# Side-chain swaps in a nanobody modelled against bis(5'-nucleosyl)-tetraphosphatase

Target, bis(5'-nucleosyl)-tetraphosphatase [asymmetrical]: MPEIREKSCGIVLVNRGENDDSEVKFLLLHYPQGHFDFAKGHIEAGETELETAARELQEETGISEIEFYEGFREKISYQFRYEGKMIYKDVYFFIAETHETNVVLSHEHQGSGWFAYEEARKKITFDQSRKVLEKAHEYLVK

Starting nanobody, numbered sequentially along the chain: DVQLQASGGGSVQAGGSLRLSCVASQNFLKNFEVGWYRQVPGSQRERVALIRFSTIKYAGSVEGRFTISRDNAKNSIYLQMNNLKPEDSAVYYCRARRLNPYWGQGTQVTVSS

Predicted complex (target, then binder):
Amino acid sequence: MPEIREKSCGIVLVNRGENDDSEVKFLLLHYPQGHFDFAKGHIEAGETELETAARELQEETGISEIEFYEGFREKISYQFRYEGKMIYKDVYFFIAETHETNVVLSHEHQGSGWFAYEEARKKITFDQSRKVLEKAHEYLVK
Amino acid sequence: DVQLQASGGGSVQAGGSLRLSCVASQNFLKNFEVGWYRQVPGSQRERVALIRFSTIKYAGSVEGRFTISRDNAKNSIYLQMNNLKPEDSAVYYCRARRLNPYWGQGTQVTVSS
């Protein structure tokens, strides 16, 4: 069967707050289709995975001052049908931290929010994205 | 768990210098927020200096006199303390955190007038 393969990159973006006791918060976007998920988008020719992830974050949220964490790269995979073709999509997620909490959404999103871990787990719509959050949390607690 | 070992404290006259060191047991420091805190008996522990990725912050009382740094290759955090004052006397603790904070055991700094 003919198949199309797509690759995207995204960010589990965190903020540690100003106080020693502040909870770490995770950024979720409210997509036009109604679901909550991380910022992500298609890789472009000539980009590295981290360049893609940073560019997509900036385009969707206006956030550009970030620091990537090392040693975290998690893949999700899913498939869907579009215009009679089967599309296979991989999304690679990284962790980054920011001190910028003000989100300027692209007009295509319904909203955004910074959520503590358990609240973020409940808000995420898709199981694979929830597992990415869980693995990111496991990484961060080490 | 991350284990932190602080050292370099001691007694010094006002105006003197000391360099504190803190060694982490594992290669965890690179993405950790790291800092130095101090405590005198009967008071709450106060933050002295912090590195959060590329951002460095100091308490106002030590700004211009203290310098925090880290050497990720040595899993070490440092605090260079210059122009020390009697009010700088305290037990100094290093701290490393992603989510859970890890604390060193403390090292005593005593500044005599």

All structures and outcomes here were computed by a prediction model, and none was measured in a laboratory.

## Contacts across the CDR loops

Trial 1 put leucine in place of the binder's Phe32 and serine in place of Leu99. Phe32 had only grazed target Arg16 and Lys142, while Leu99 had rested against target Val24, His137, Leu140 and Val141. Predicted binding was reduced, and the starting design remained the parent. The variant could not be placed reliably. A small, polar serine probably suited that largely hydrophobic patch poorly, although neither swap was tested alone.

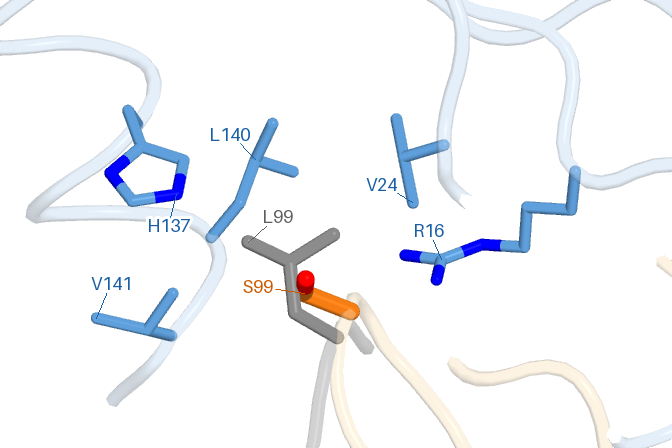
Serine in place of Leu99 near target Val24, His137, Leu140 and Val141, with the old side chain gray, the new one orange and target residues blue. In every panel, a dashed line is a polar contact in that particular model; a bond that most other predictions lack is treated as absent in the text.

Trial 2 introduced tyrosine in place of Phe32, asparagine in place of Glu33, arginine in place of Phe53 and threonine in place of Asn100. Only Phe53 had made substantial contact, with target Glu67 and Glu97. The design ranked worse and was dropped. With no dependable pose to inspect, the loss could not be traced to one swap.

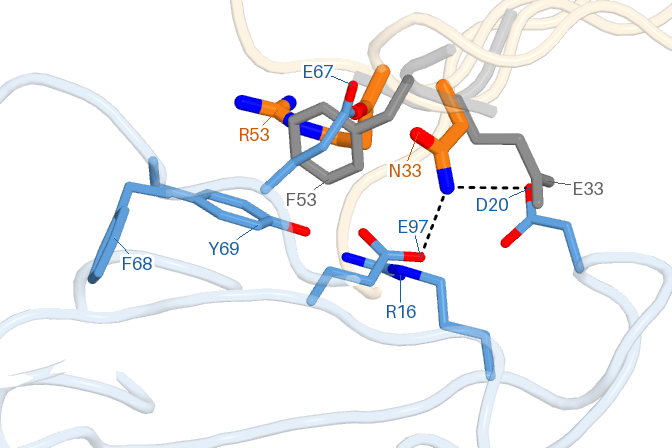
Arginine in place of Phe53 and asparagine in place of Glu33, with target Arg16, Glu67, Tyr69 and Glu97.

Trial 3 placed tyrosine at Phe53, lysine at both Arg97 and Arg98, and valine at Leu99. Both arginines had formed backbone hydrogen bonds to target Arg16. Arg98 had also lain against target Tyr69, Tyr139 and Leu140 and bonded to the backbone of Tyr139 and Lys142. The modelled interaction got weaker, so the parent stayed. The binding mode was uncertain. Lysine keeps arginine's charge but lacks its flat, multiply bonding tip, one possible cause among these swaps.

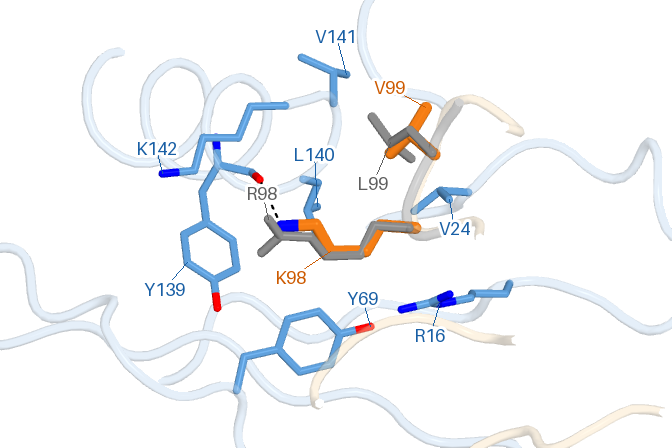
Lysine in place of Arg98 and valine in place of Leu99, with target Val24, Tyr69, Tyr139 and Leu140.

## The edges of CDR2 and CDR1

Trial 4 tested arginine in place of Thr55, a CDR2 residue with no consistent target contact. The modelled interface improved, and this variant became the parent. Arg55 lay against target His99 and hydrogen-bonded to it, suggesting that the longer side chain bridged a gap threonine could not. Elsewhere, binder Arg52 moved against target Arg16, which lost its backbone hydrogen bonds from binder Asn31 and Arg97.

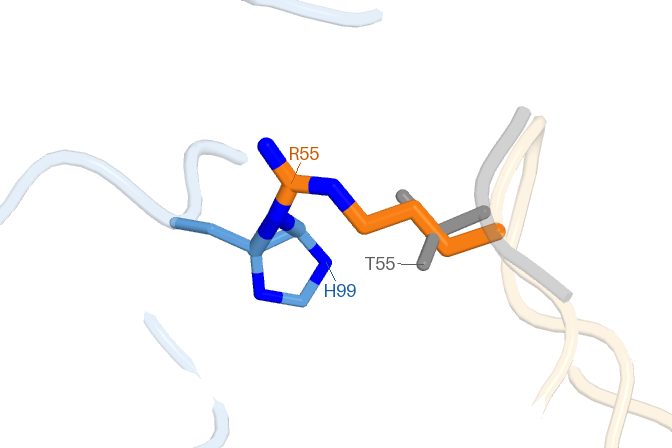
Arginine in place of Thr55, with target His99.

In trial 5, aspartate went in place of Asn31, which had touched target Tyr69 and bonded to the backbone of Glu70. The variant was more likely to bind, by the model, and was carried forward. Asp31 kept those contacts, packed against target Glu70 and Tyr139, and hydrogen-bonded to Tyr139. Binder Arg52 gained a salt bridge to target Glu97, while Lys30 lost its bridge to Glu70. A carboxylate accepts hydrogen bonds well, but the gain may have owed as much to these wider shifts.

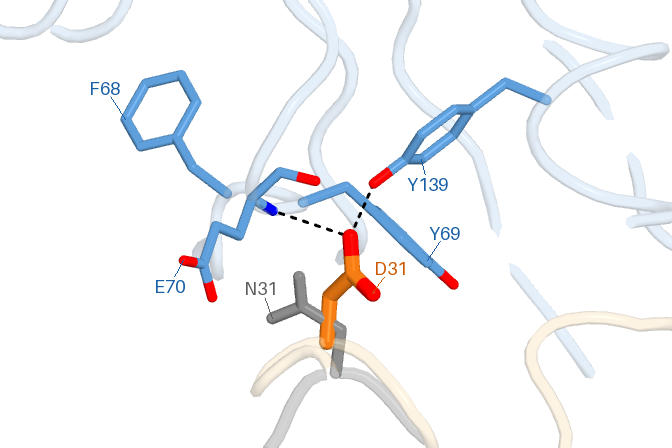
Aspartate in place of Asn31, with target Tyr69, Glu70 and Tyr139.

## CDR3 and the neighbouring CDR2 contact

Trial 6 put alanine in place of Leu99, which now contacted target Arg16, Val24, Leu140 and Val141 and shared a backbone hydrogen bond with Leu140. Predicted binding was sharply reduced, and the swap was discarded. No credible pose emerged. Alanine can make the same backbone bond, so the missing nonpolar bulk was the likely cause.

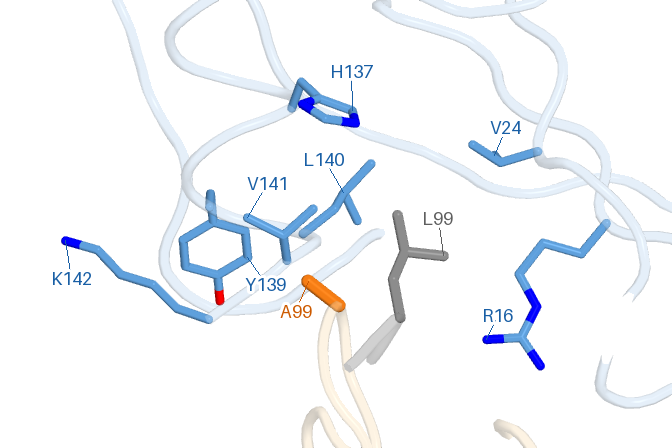
Alanine in place of Leu99, laid onto the parent's pose, with target Arg16, Val24, Leu140 and Val141.

Trial 7 combined tyrosine in place of Arg95 with tryptophan in place of Arg97. Arg95 had formed a salt bridge with target Asp20, and Arg97 had bonded to that residue's backbone while lying near the like-charged Arg16. The design ranked far worse and was set aside. Its placement was unresolved. Replacing positive charges with bulky rings probably left the acidic target loop poorly matched, though the swaps were not separated.

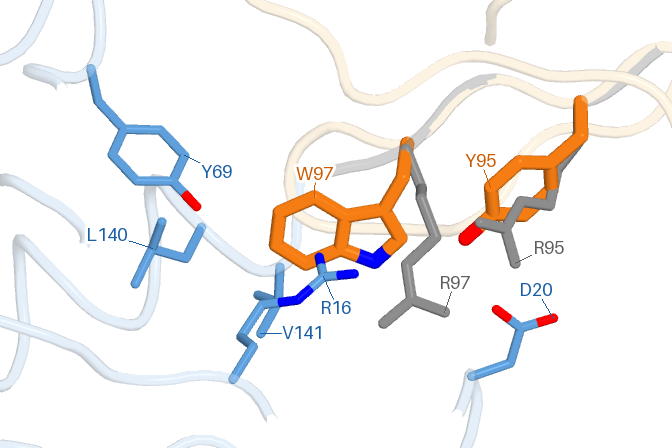
Tryptophan in place of Arg97 and tyrosine in place of Arg95, laid onto the parent's pose, with target Arg16 and Asp20.

Trial 8 used valine in place of Phe53, whose ring had lain across target Glu67, Tyr69 and Glu97. The modelled interface deteriorated severely, leaving the parent unchanged. The model found no convincing arrangement. Short, branched valine probably could not span the surface that the ring had covered.

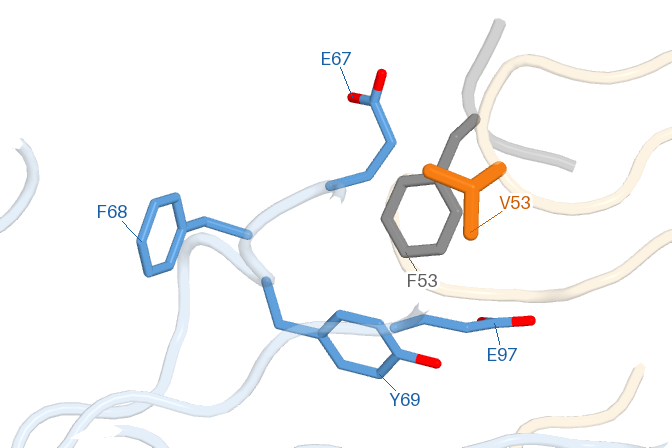
Valine in place of Phe53, with target Glu67, Tyr69 and Glu97.

Trial 9 put phenylalanine in place of Leu99, at its contact with target Val24, Leu140 and Val141. The variant was much less likely to bind, by the model, and was not kept. No reliable pose was available to explain this. The ring preserved hydrophobic character, so its shape may have been hard to accommodate in this particular parent.

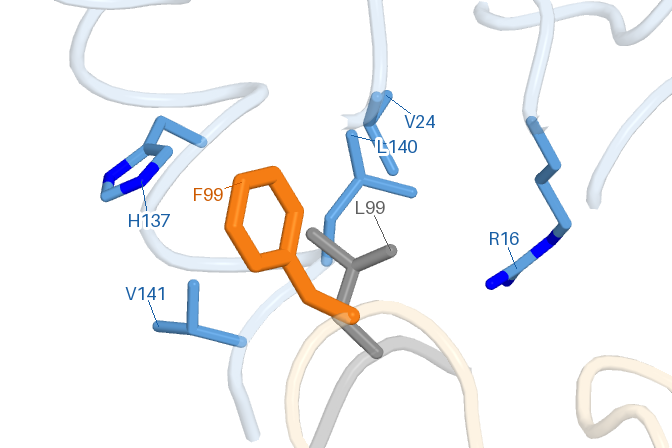
Phenylalanine in place of Leu99, with target Val24, His137, Leu140 and Val141.

## CDR1 and the surrounding interface

Trial 10 paired tyrosine in place of Phe32 with glycine in place of Glu33. Phe32 had brushed target Lys142, and Glu33 had formed a salt bridge with target Arg16 while sitting near the like-charged Asp20. The modelled interaction got stronger, giving a new parent. Tyr32 hydrogen-bonded to the backbone of Lys142, and Gly33 made no lasting contact. Binder Leu50 and Arg52 now engaged Asp20, while Tyr37 lost it. The added hydroxyl, relief of charge repulsion, or both may have helped; Tyr32 had not sufficed among the swaps of trial 2.

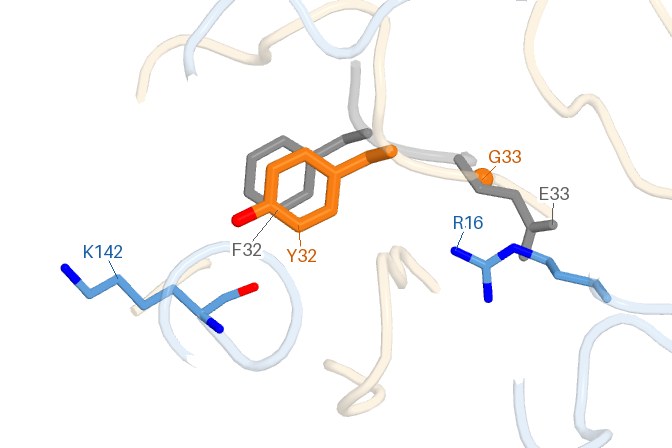
Tyrosine in place of Phe32 and glycine in place of Glu33, with target Arg16 and Lys142.

Trial 11 placed glutamate at Asp31, isoleucine at Leu50, phenylalanine at Arg52 and leucine at Phe53. Asp31 had contacted target Tyr69 and Tyr139, Leu50 and Arg52 had engaged Asp20, and Phe53 had covered Glu67, Tyr69 and Glu97. Predicted binding was greatly reduced, and the parent was retained. The pose was indeterminate. Losing the Arg52 salt bridge was a plausible cause, but any of the swaps could have contributed.

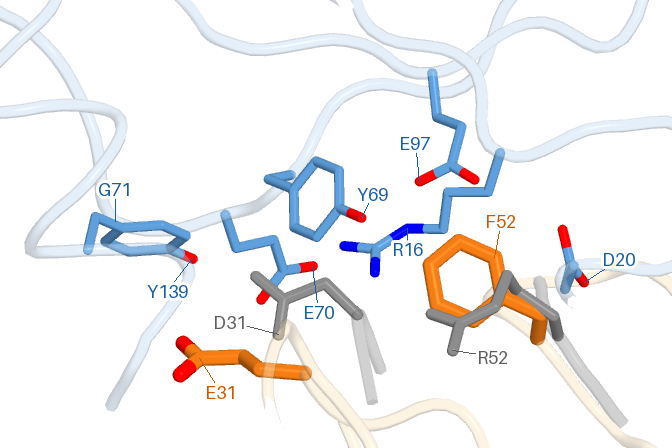
Phenylalanine in place of Arg52 and glutamate in place of Asp31, with target Arg16, Asp20, Tyr69, Glu97 and Tyr139.

Trial 12 introduced asparagine in place of Lys30, methionine in place of Phe53, phenylalanine in place of Leu99 and alanine in place of Pro101. Lys30 had again been bridging to target Glu70, Phe53 and Leu99 had occupied their usual patches, and Pro101 had made no steady contact. The design ranked better and became the parent.

Met53 preserved the packing on target Glu67, Tyr69 and Glu97, while Asn30 and Ala101 had no stable target partners. Phe99 contacted target Val24, Leu140 and Val141 and also reached Phe26 and His137, though leucine's backbone bond to Leu140 was gone. Binder Arg47 and Leu50 picked up target Asn19. Since Phe99 alone had ranked far worse in trial 9, its fit apparently depended on other changes, perhaps a CDR3 loosened by losing proline. No single swap could be credited.

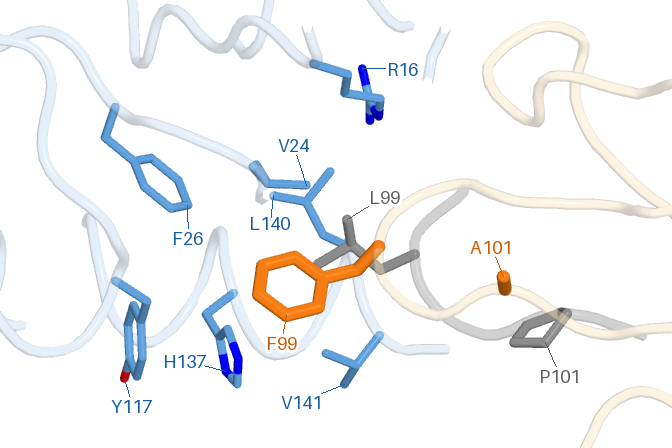
Phenylalanine in place of Leu99 and alanine in place of Pro101, with target Val24, Phe26, His137, Leu140 and Val141.

Trial 13 tested serine in place of Leu29 and threonine in place of Asp31. Leu29 had skimmed target Gly71 and Tyr139, while Asp31 had packed on Tyr69 and Tyr139 and bonded to the latter. Predicted binding was essentially unchanged, and the parent stayed. Ser29 made no regular contact, and Thr31 kept only Tyr69. Hydrogen bonds from binder Arg55 to target His99 and from Arg98 to Tyr139 also disappeared, suggesting that these bonds, like that of Asp31, were dispensable in this setting.

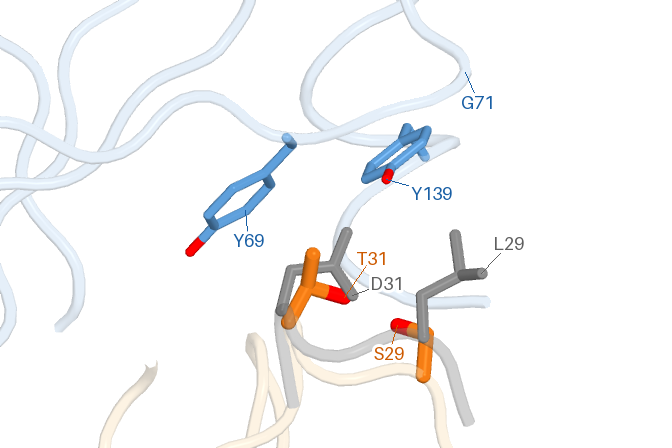
Threonine in place of Asp31 and serine in place of Leu29, with target Tyr69, Gly71 and Tyr139.

## CDR2 at the acidic surface

Trial 14 put arginine in place of Met53, which had spanned target Glu67, Tyr69 and Glu97. The modelled interface deteriorated, and methionine was kept. Arg53 formed a salt bridge with target Glu97 and bonded to the backbone of Phe68, but no longer packed on Tyr69. Binder Arg52 lost its hydrogen bond to Tyr69, and Ser54 its backbone bond to Glu67. The new charge pair apparently did not repay the lost packing and the disturbance to its neighbours.

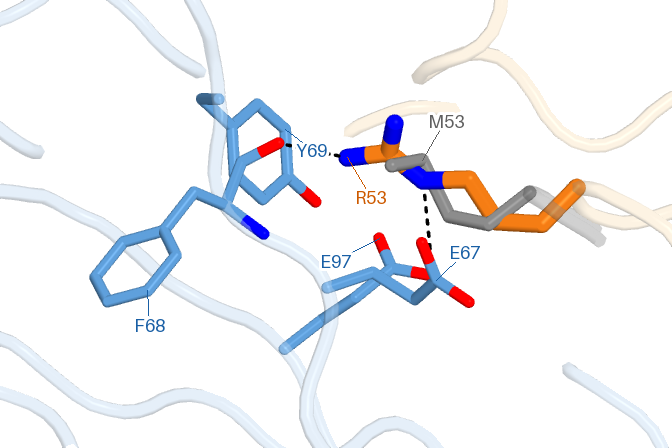
Arginine in place of Met53, with target Glu67, Phe68, Tyr69 and Glu97.

Trial 15 put glycine in place of Arg52, which had formed salt bridges with target Asp20 and Glu97, bonded to Tyr69 and lain against Arg16. The modelled interaction got much weaker, and the swap was rejected. The nanobody had no well-defined position. Glycine removed the entire side chain, whose links to the acidic residues had probably outweighed any repulsion from Arg16.

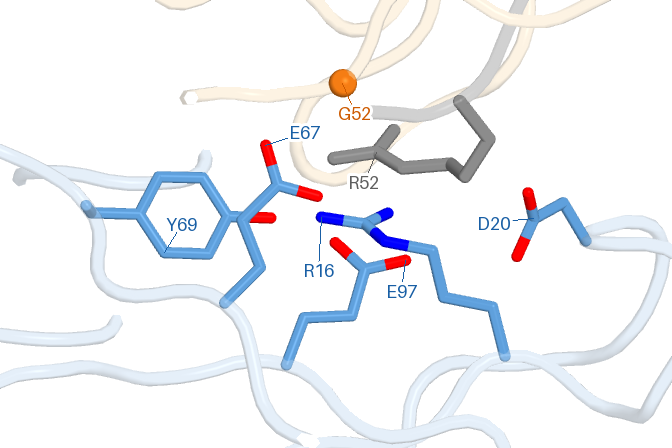
Glycine in place of Arg52, with target Arg16, Asp20, Glu67, Tyr69 and Glu97.

## The overall design and the target's preferences

The best design came from trial 12. It ranked far better than the start, with a confidently predicted interface, and carried Asn30, Asp31, Tyr32, Gly33, Met53, Arg55, Phe99 and Ala101.

Final nanobody: DVQLQASGGGSVQAGGSLRLSCVASQNFLNDYGVGWYRQVPGSQRERVALIRMSRIKYAGSVEGRFTISRDNAKNSIYLQMNNLKPEDSAVYYCRARRFNAYWGQGTQVTVSS

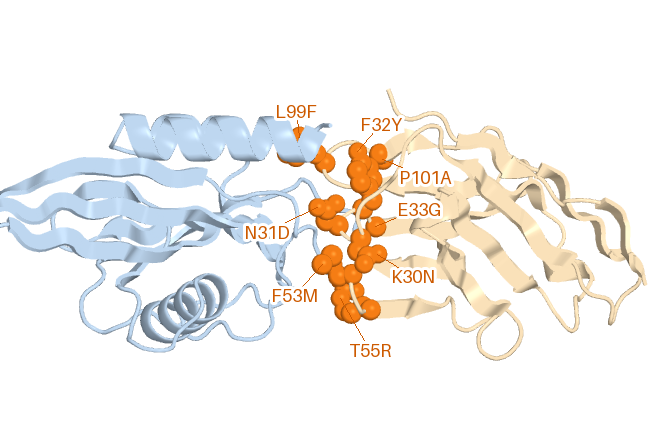
The whole final complex, with the target pale blue, the binder pale orange and side chains that differ from the start as orange spheres.

The predictions favored arginines facing the target's acidic residues: binder Arg52 between Asp20 and Glu97, and Arg95 and Arg97 at Asp20. They also favored retaining Arg98 against target Tyr69, Tyr139 and Leu140, although only Arg52 among these was tested alone. Binder position 53 suited a long or broad nonpolar side chain, methionine or phenylalanine, across target Glu67, Tyr69 and Glu97. Position 99 needed hydrophobic bulk against target Val24, Leu140 and Val141, supplied by leucine or, only alongside other swaps, phenylalanine. At the edges, the model favored Arg55, Asp31 and the Tyr32–Gly33 pair, with some latitude at positions 29 and 31.

The predictions argued against small residues at binder positions 52, 53 and 99, against aromatic replacement of Arg95 and Arg97 together, and against trading the packing at position 53 for a salt bridge.